Side-chain replacements in a minibinder against the head-tail connector protein of Liquorilactobacillus mali

The binder covers a mostly helical surface of the Liquorilactobacillus mali head-tail connector protein. Much of this surface belongs to a long helix near the C terminus, which presents an arginine followed by a strip of aspartates and glutamates. Beside the arginine, another helix ends and turns into a loop, leaving backbone groups open to hydrogen bonding. Nothing here rests on measurement: structures and effects on binding are all predictions.

Target sequence: MAEETSETTIVDLNALKNSLRIDSATDDALLSQYIIAAQKSIQTAVGSDIDDFYTQDSVLPLYNVATLAIASSLYQHRSALSDTQTYAVDLTSNSIIGQLRGIYDSQVEVKDEESDADG

Starting binder, 93 residues: SEDEIKERLLVNRILGNQEIRKKMRERRRKARKEARRKGEKPELLPFVVTATFADGEVVTVTLIQSATIAGVYAARASVIPKNPNGPLTLTLN

Modelled complex:
Amino acid sequence: MAEETSETTIVDLNALKNSLRIDSATDDALLSQYIIAAQKSIQTAVGSDIDDFYTQDSVLPLYNVATLAIASSLYQHRSALSDTQTYAVDLTSNSIIGQLRGIYDSQVEVKDEESDADG
Amino acid sequence: SEDEIKERLLVNRILGNQEIRKKMRERRRKARKEARRKGEKPELLPFVVTATFADGEVVTVTLIQSATIAGVYAARASVIPKNPNGPLTLTLN
């Protein structure tokens, strides 16, 4: 089992269940898999080369909202959904992912500035 | 509309492509270095990306950074892609 420390300090199963208004344990394993898939999707889209990036105060709220949005979409898409509903969720997630990319790239660019100053 | 969605899907693939992001980062880095040498604010021209689809369709996308919202681009595709999720190769011009 992979270390869970970073994943357990981020969106947890109860947050997703509350967002979807699910109060039984029937789908807990499936929902947990969707959280992991959402998190990996975000990290691929944004970046995973900055240690502790997703736990930073300025990042974690955006990461949590994107995680919930994507995991909820995966849950709803486990059966067929309308194209309109699908596109609305994609647009919201993409806006937040764009903001996360901006923050991530600016931190990478600070490292670039440090390297360029050291010469 | 369906056309707006198709364009947006392609734009999202471009903005999420790691090689394109790396190349855009290097251009921003060069612009900052040059501006610092001159004592000026950095200025970037729009980014232009060519999407070459496996079916032979070629779409050019121009990306203009938002002046106010980090990570947001205004995007204009030369044509609406027929299959925006299809296999493709991306080139930063």

In the starting model, the binder engages mainly through helix 2. Its Q18 and R21 hydrogen bond to the target backbone at T44 to V46, while its R21, R25, R28, R29, R32, K33 and R36 form salt bridges along the target's acidic strip, from D105 to D116. Each variant is made from and compared with the current lead, initially the starting design. All replacements are in the binder.

(1) R21H/R29P sends computed binding sharply down. In the lead, R21 hydrogen bonds to the backbone of target A45 and V46, lies against target R101 and pairs with target D105, while R29 pairs with target D112 and D116. The variant cannot be placed reliably on the target. Histidine is shorter than arginine and mostly neutral, and proline tends to break helices, so either could be responsible.

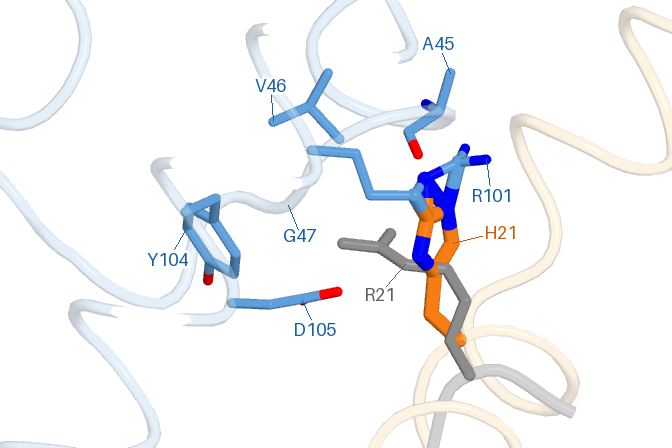
R21H near target A45, V46, R101 and D105, with the old side chain in gray, the new one in orange and target residues in blue. Dashes in these pictures mark polar contacts in a single prediction; the description keeps to bonds found in a majority of the models.

(2) With R21Q/A70M, computed binding goes down steeply. No dependable complex emerges. Glutamine can donate hydrogen bonds but lacks the charge that pairs R21 with target D105. Binder A70, in a loop, only grazes target Q99 and G102, and the effect of a longer methionine there cannot be separated out.

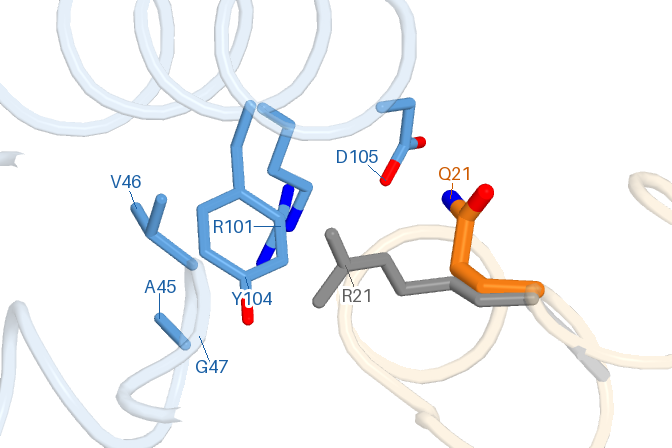
R21Q, with the variant overlaid on the earlier design's pose, near target A45, V46, R101 and D105.

(3) R28E/A70V brings computed binding far down. R28 forms a salt bridge with target E109 in the lead, so a glutamate would set one negative charge against another. Repulsion is a plausible cause, although the variant's placement is uncertain and the branched valine in the loop may contribute.

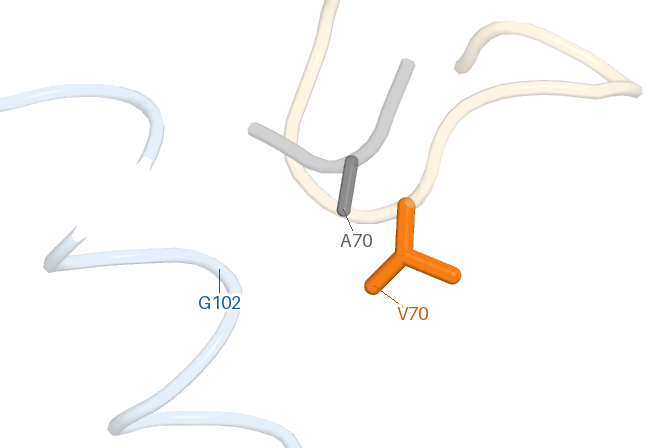
A70V beside target G102, with the variant superimposed on the earlier design's pose.

(4) Computed binding goes down with L9M/R29K. In the lead, L9 in helix 1 brushes target Y87, and R29 rests on target D112 while pairing with it and D116. Both replacements are conservative, yet the model finds no clear binding arrangement, and the contacts do not explain the loss.

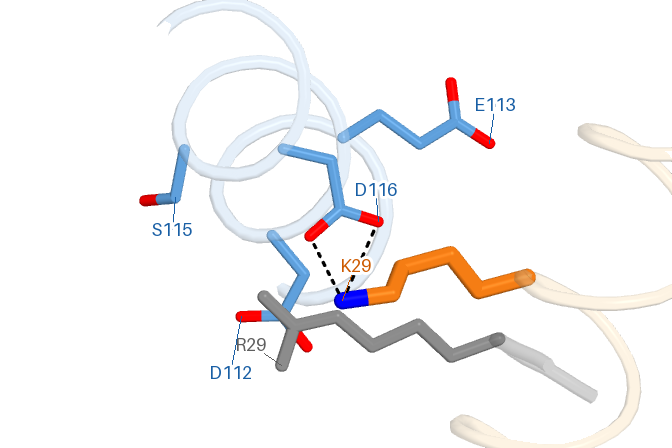
R29K with target D112, E113, S115 and D116.

(5) For R25P/R32Y, computed binding goes down by a wide margin. R25 lies against target V108 and pairs with D112, and R32 bridges target E109 and E113. The variant has no well-defined position on the target, probably because it removes positive charge facing these acids, puts a proline within helix 2, or both.

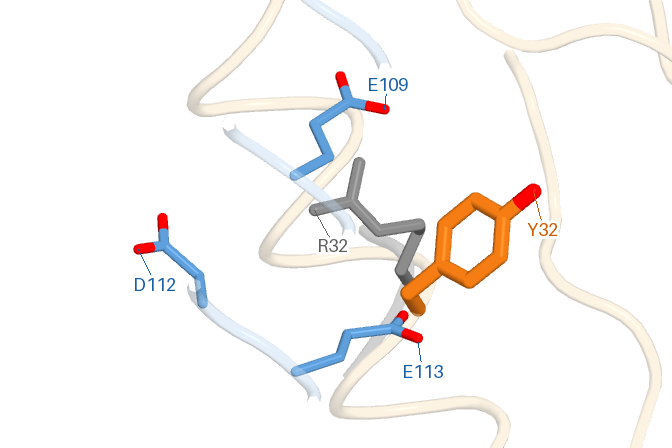
R32Y with target E109, D112 and E113.

(6) I5E/R36K takes computed binding down. I5 in helix 1 has no persistent contact with the target, whereas R36 pairs with target E113. The new geometry is uncertain. Lysine keeps the charge but may lack the reach, and the added glutamate could disturb the binder's fold or weaken its attraction to an acidic surface.

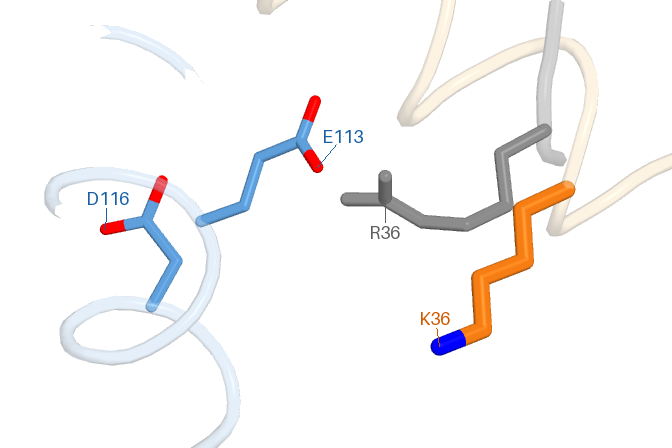
R36K with target E113 and D116.

(7) L15A/R29Q leaves computed binding about level. Alanine at position 15 skims target R101, much as leucine does. Q29 gives up the salt bridges to target D112 and D116, but hydrogen bonds to the backbone of target E109 and lies against E109 and E113. Binder R25 meanwhile switches its salt bridge from target D112 to D105. The new contacts appear to offset the lost ones, and the starting design remains the lead.

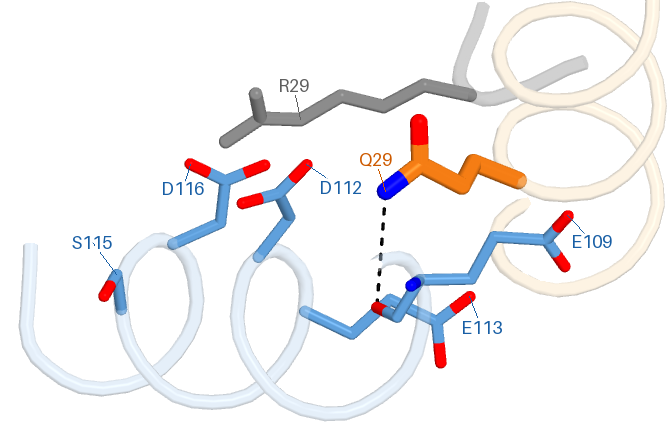
R29Q among target E109, D112, E113 and D116.

(8) With R21E/R29Q, computed binding goes far down. No reliable complex is predicted. Because R29Q is tolerated in variant 7, suspicion falls on R21E: a carboxylate cannot donate hydrogen bonds to the backbone of target A45 and V46, and it would repel target D105.

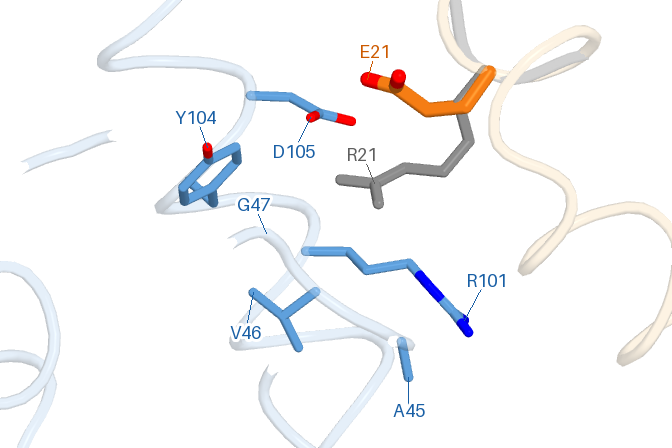
R21E, with the variant placed on the earlier design's pose, near target A45, V46, R101 and D105.

(9) M24F/A70P sends computed binding sharply up. Neither methionine nor phenylalanine at position 24 in helix 2 keeps contact with the target. In the loop, P70 lightly touches target G102 and S106, where alanine grazed Q99 and G102. The binder shifts, and its R25 trades the salt bridge with target D112 for one with D105, settling against D105 and E109. That exchange also occurs in variant 7 without benefit, so contacts alone do not explain the gain. Phenylalanine may improve internal packing and proline may stiffen the loop, but neither is tested alone. Both are carried forward in the new lead.

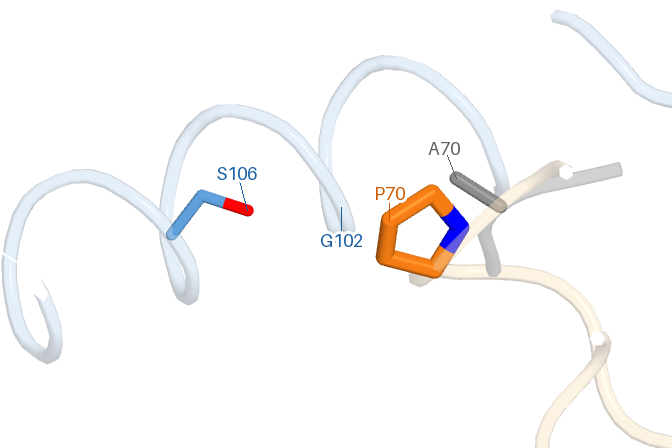
A70P beside target G102 and S106.

(10) Computed binding goes down heavily with N12Y/R21E. In the current lead, N12 makes only glancing contact with target L91 and R101, while R21 still holds the target backbone and D105. The variant cannot be positioned with confidence. As in variant 8, charge reversal at position 21 is the likely cause, though the bulky tyrosine may add to it.

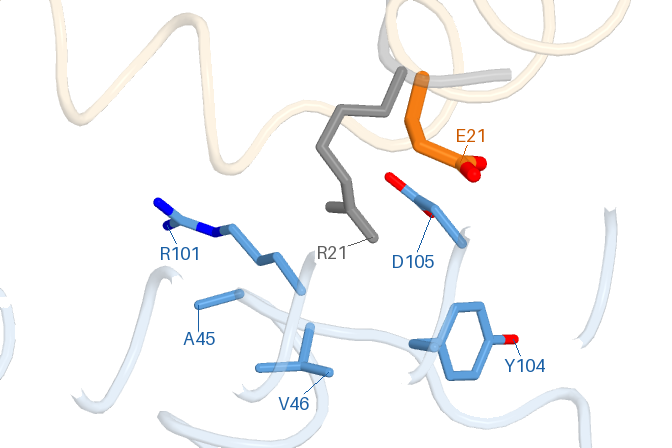
R21E near target A45, V46, R101, Y104 and D105, with the variant overlaid on the earlier design's pose.

(11) R25V/R36L moves computed binding down. V25 still touches target D105 and E109 but loses the salt bridge to D105 and the contact with V108. L36 no longer engages target E113. The binder shifts, with its Q18 losing the hydrogen bond to target T44 and its R29 the salt bridge to target D116. Aliphatic side chains seem a poor exchange for charge pairing here.

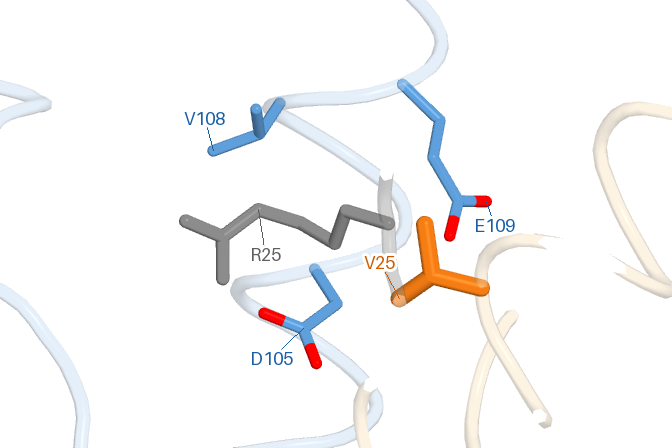
R25V with target D105, V108 and E109.

(12) With R29F/R36Q, computed binding goes down sharply. F29 spreads over target D112, E113 and D116 without arginine's salt bridges, and Q36 loses hold of target E113. Unlike the glutamine in variant 7, phenylalanine offers no side-chain hydrogen bond in return. Covering carboxylates with a nonpolar ring may therefore compound the loss at position 36.

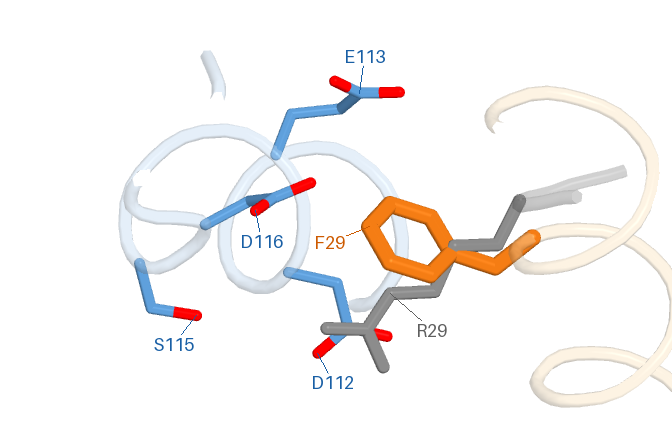
R29F with target D112, E113, S115 and D116.

(13) R25H/G71R drives computed binding far down. The model settles on no clear placement. Histidine is unlikely to maintain the salt bridge from R25 to target D105. Binder G71 sits in a loop close to target G98, R101 and G102, where arginine could bring both crowding and charge repulsion.

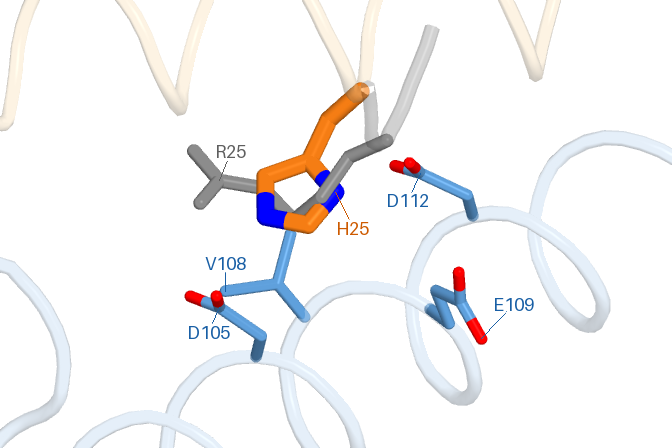
R25H with target D105, V108, E109 and D112.

(14) Computed binding goes down with R25Y/K33R. Y25 hydrogen bonds to target D105 in place of the salt bridge and no longer rests on V108 or E109. R33 forms a salt bridge with target D116, which the lead's lysine simply lies against. Binder Q18 swaps its hydrogen bond from target T44 to Y104, binder R21 loses its bond to target A45, and binder R32 its pairing with target E113. These losses apparently outweigh the gains.

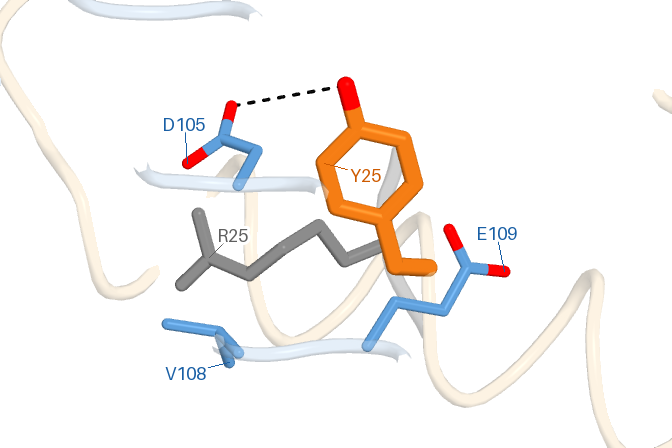
R25Y with target D105, V108 and E109.

(15) For R32F/K33M, computed binding goes down a long way. In the lead, R32 pairs with target E109 and E113, and K33 lies against target D116. The variant yields no trustworthy complex, consistent with nonpolar side chains being ill suited to this acidic stretch.

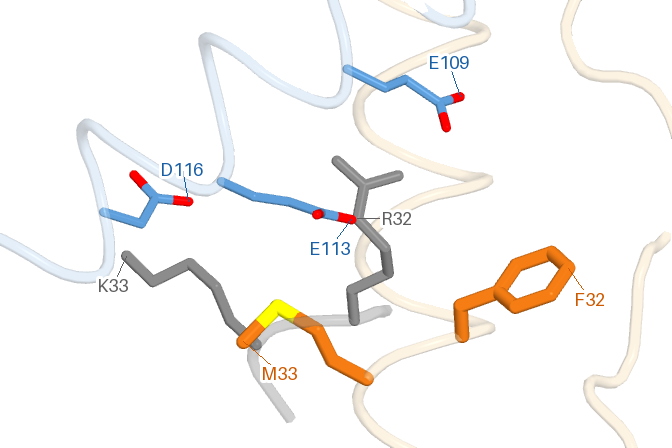
R32F/K33M with target E109, E113 and D116.

(16) With K23Q/K30E, computed binding is essentially unchanged. Neither helix 2 position has lasting target contact before or after. Elsewhere, binder R8, L9 and Q18 come to rest on target L91, Y87 and G47, respectively, without evident benefit. Positive charge seems to matter less where it does not meet the target. The replacements are not kept.

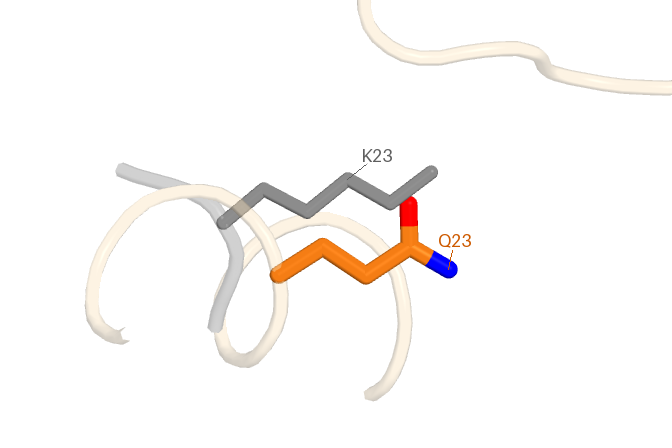
K23Q, with no target residue near enough to be drawn.

(17) R29P/K33N pulls computed binding steeply down. The replacements remove the basic side chains facing target D112 and D116, and the bound arrangement becomes uncertain. As in variant 1, proline may distort helix 2, though its effect is not isolated from that of the short, neutral asparagine.

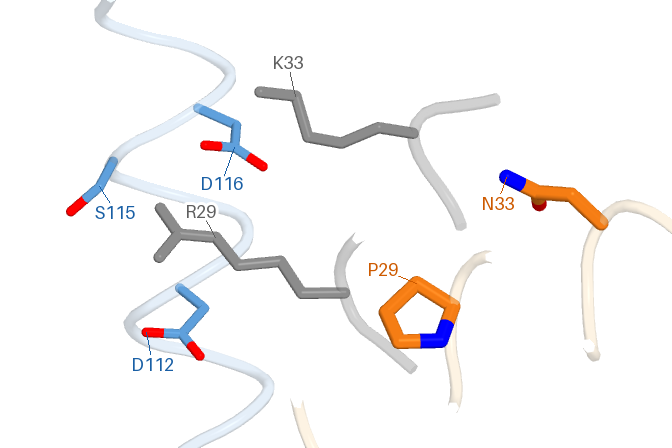
R29P/K33N with target D112, S115 and D116.

(18) Computed binding goes up with G16D/E43K. G16 in helix 1 only brushes target T44, A45 and R101, whereas D16 rests on A45 and forms a salt bridge with R101. Binder Q18 also gains contact with target V46 and G47. Binder position 43, in a loop, has no sustained target contact with either side chain. The new charge pair is the most direct explanation, although a longer-range contribution from K43 cannot be excluded. This variant becomes the current lead.

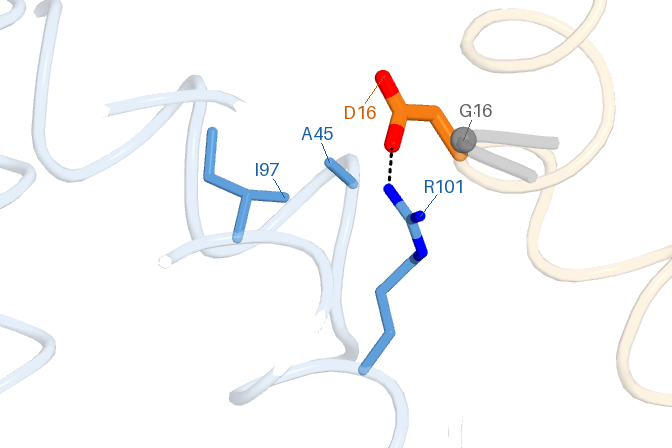
G16D with target A45, I97 and R101.

(19) R36K/F47Y takes computed binding far down. K36 does not keep arginine's salt bridge to target E113, and binder position 47, in strand 1, has no regular target contact in either form. Binder Q18 loses a hydrogen bond to the backbone of target Q43 and its contact with target V46 and G47. As in variant 6, lysine may be too short, but the tyrosine hydroxyl could also disturb the binder's own packing.

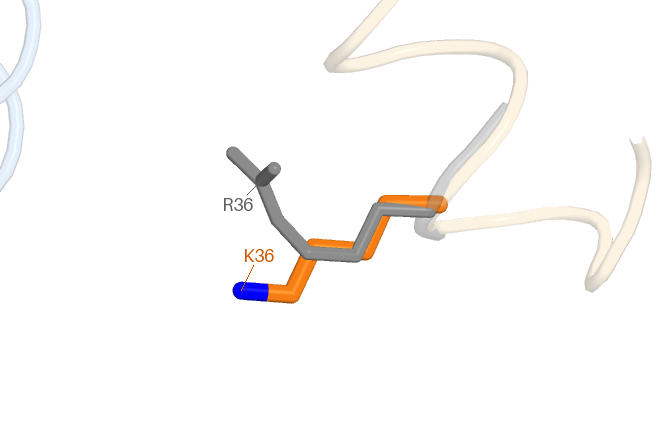
R36K, with the old binder superimposed on the new pose and no target residue close enough to be drawn.

The best design overall is variant 18. It carries G16D/M24F/E43K/A70P, and its computed binding is far above that of the starting design.

Final binder: SEDEIKERLLVNRILDNQEIRKKFRERRRKARKEARRKGEKPKLLPFVVTATFADGEVVTVTLIQSATIPGVYAARASVIPKNPNGPLTLTLN

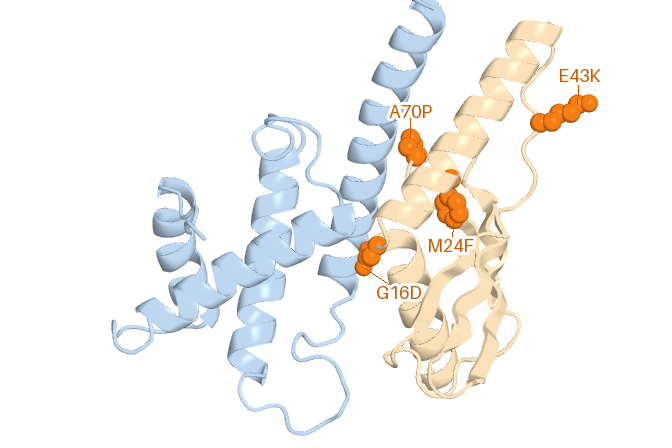
The whole final complex, with the target in pale blue, the binder in pale orange and side chains that differ from the start as orange spheres.

Against this target, the predictions favor a helix that lays long, basic side chains along the acidic strip. Binder R21 and R25 meet target D105, binder R28, R32 and R36 cover target E109 and E113, and binder R29 and K33 cover target D112 and D116. Binder R21 also joins Q18 in donating hydrogen bonds to the target backbone from Q43 to V46. Computed binding goes down in every variant that replaces binder R21, R25, R28, R32, K33 or R36, always sharply for R21, although each replacement comes with a second one. Position 29 appears able to accept a hydrogen-bonding glutamine.

Away from the strip, the predictions favor an aspartate at binder position 16 facing target R101, tested together with K43, and the combination of F24 and P70, which may act through the binder's own shape. They disfavor proline within helix 2, acidic or nonpolar side chains facing the target's carboxylates, and shorter substitutes for arginine at positions 21 and 36.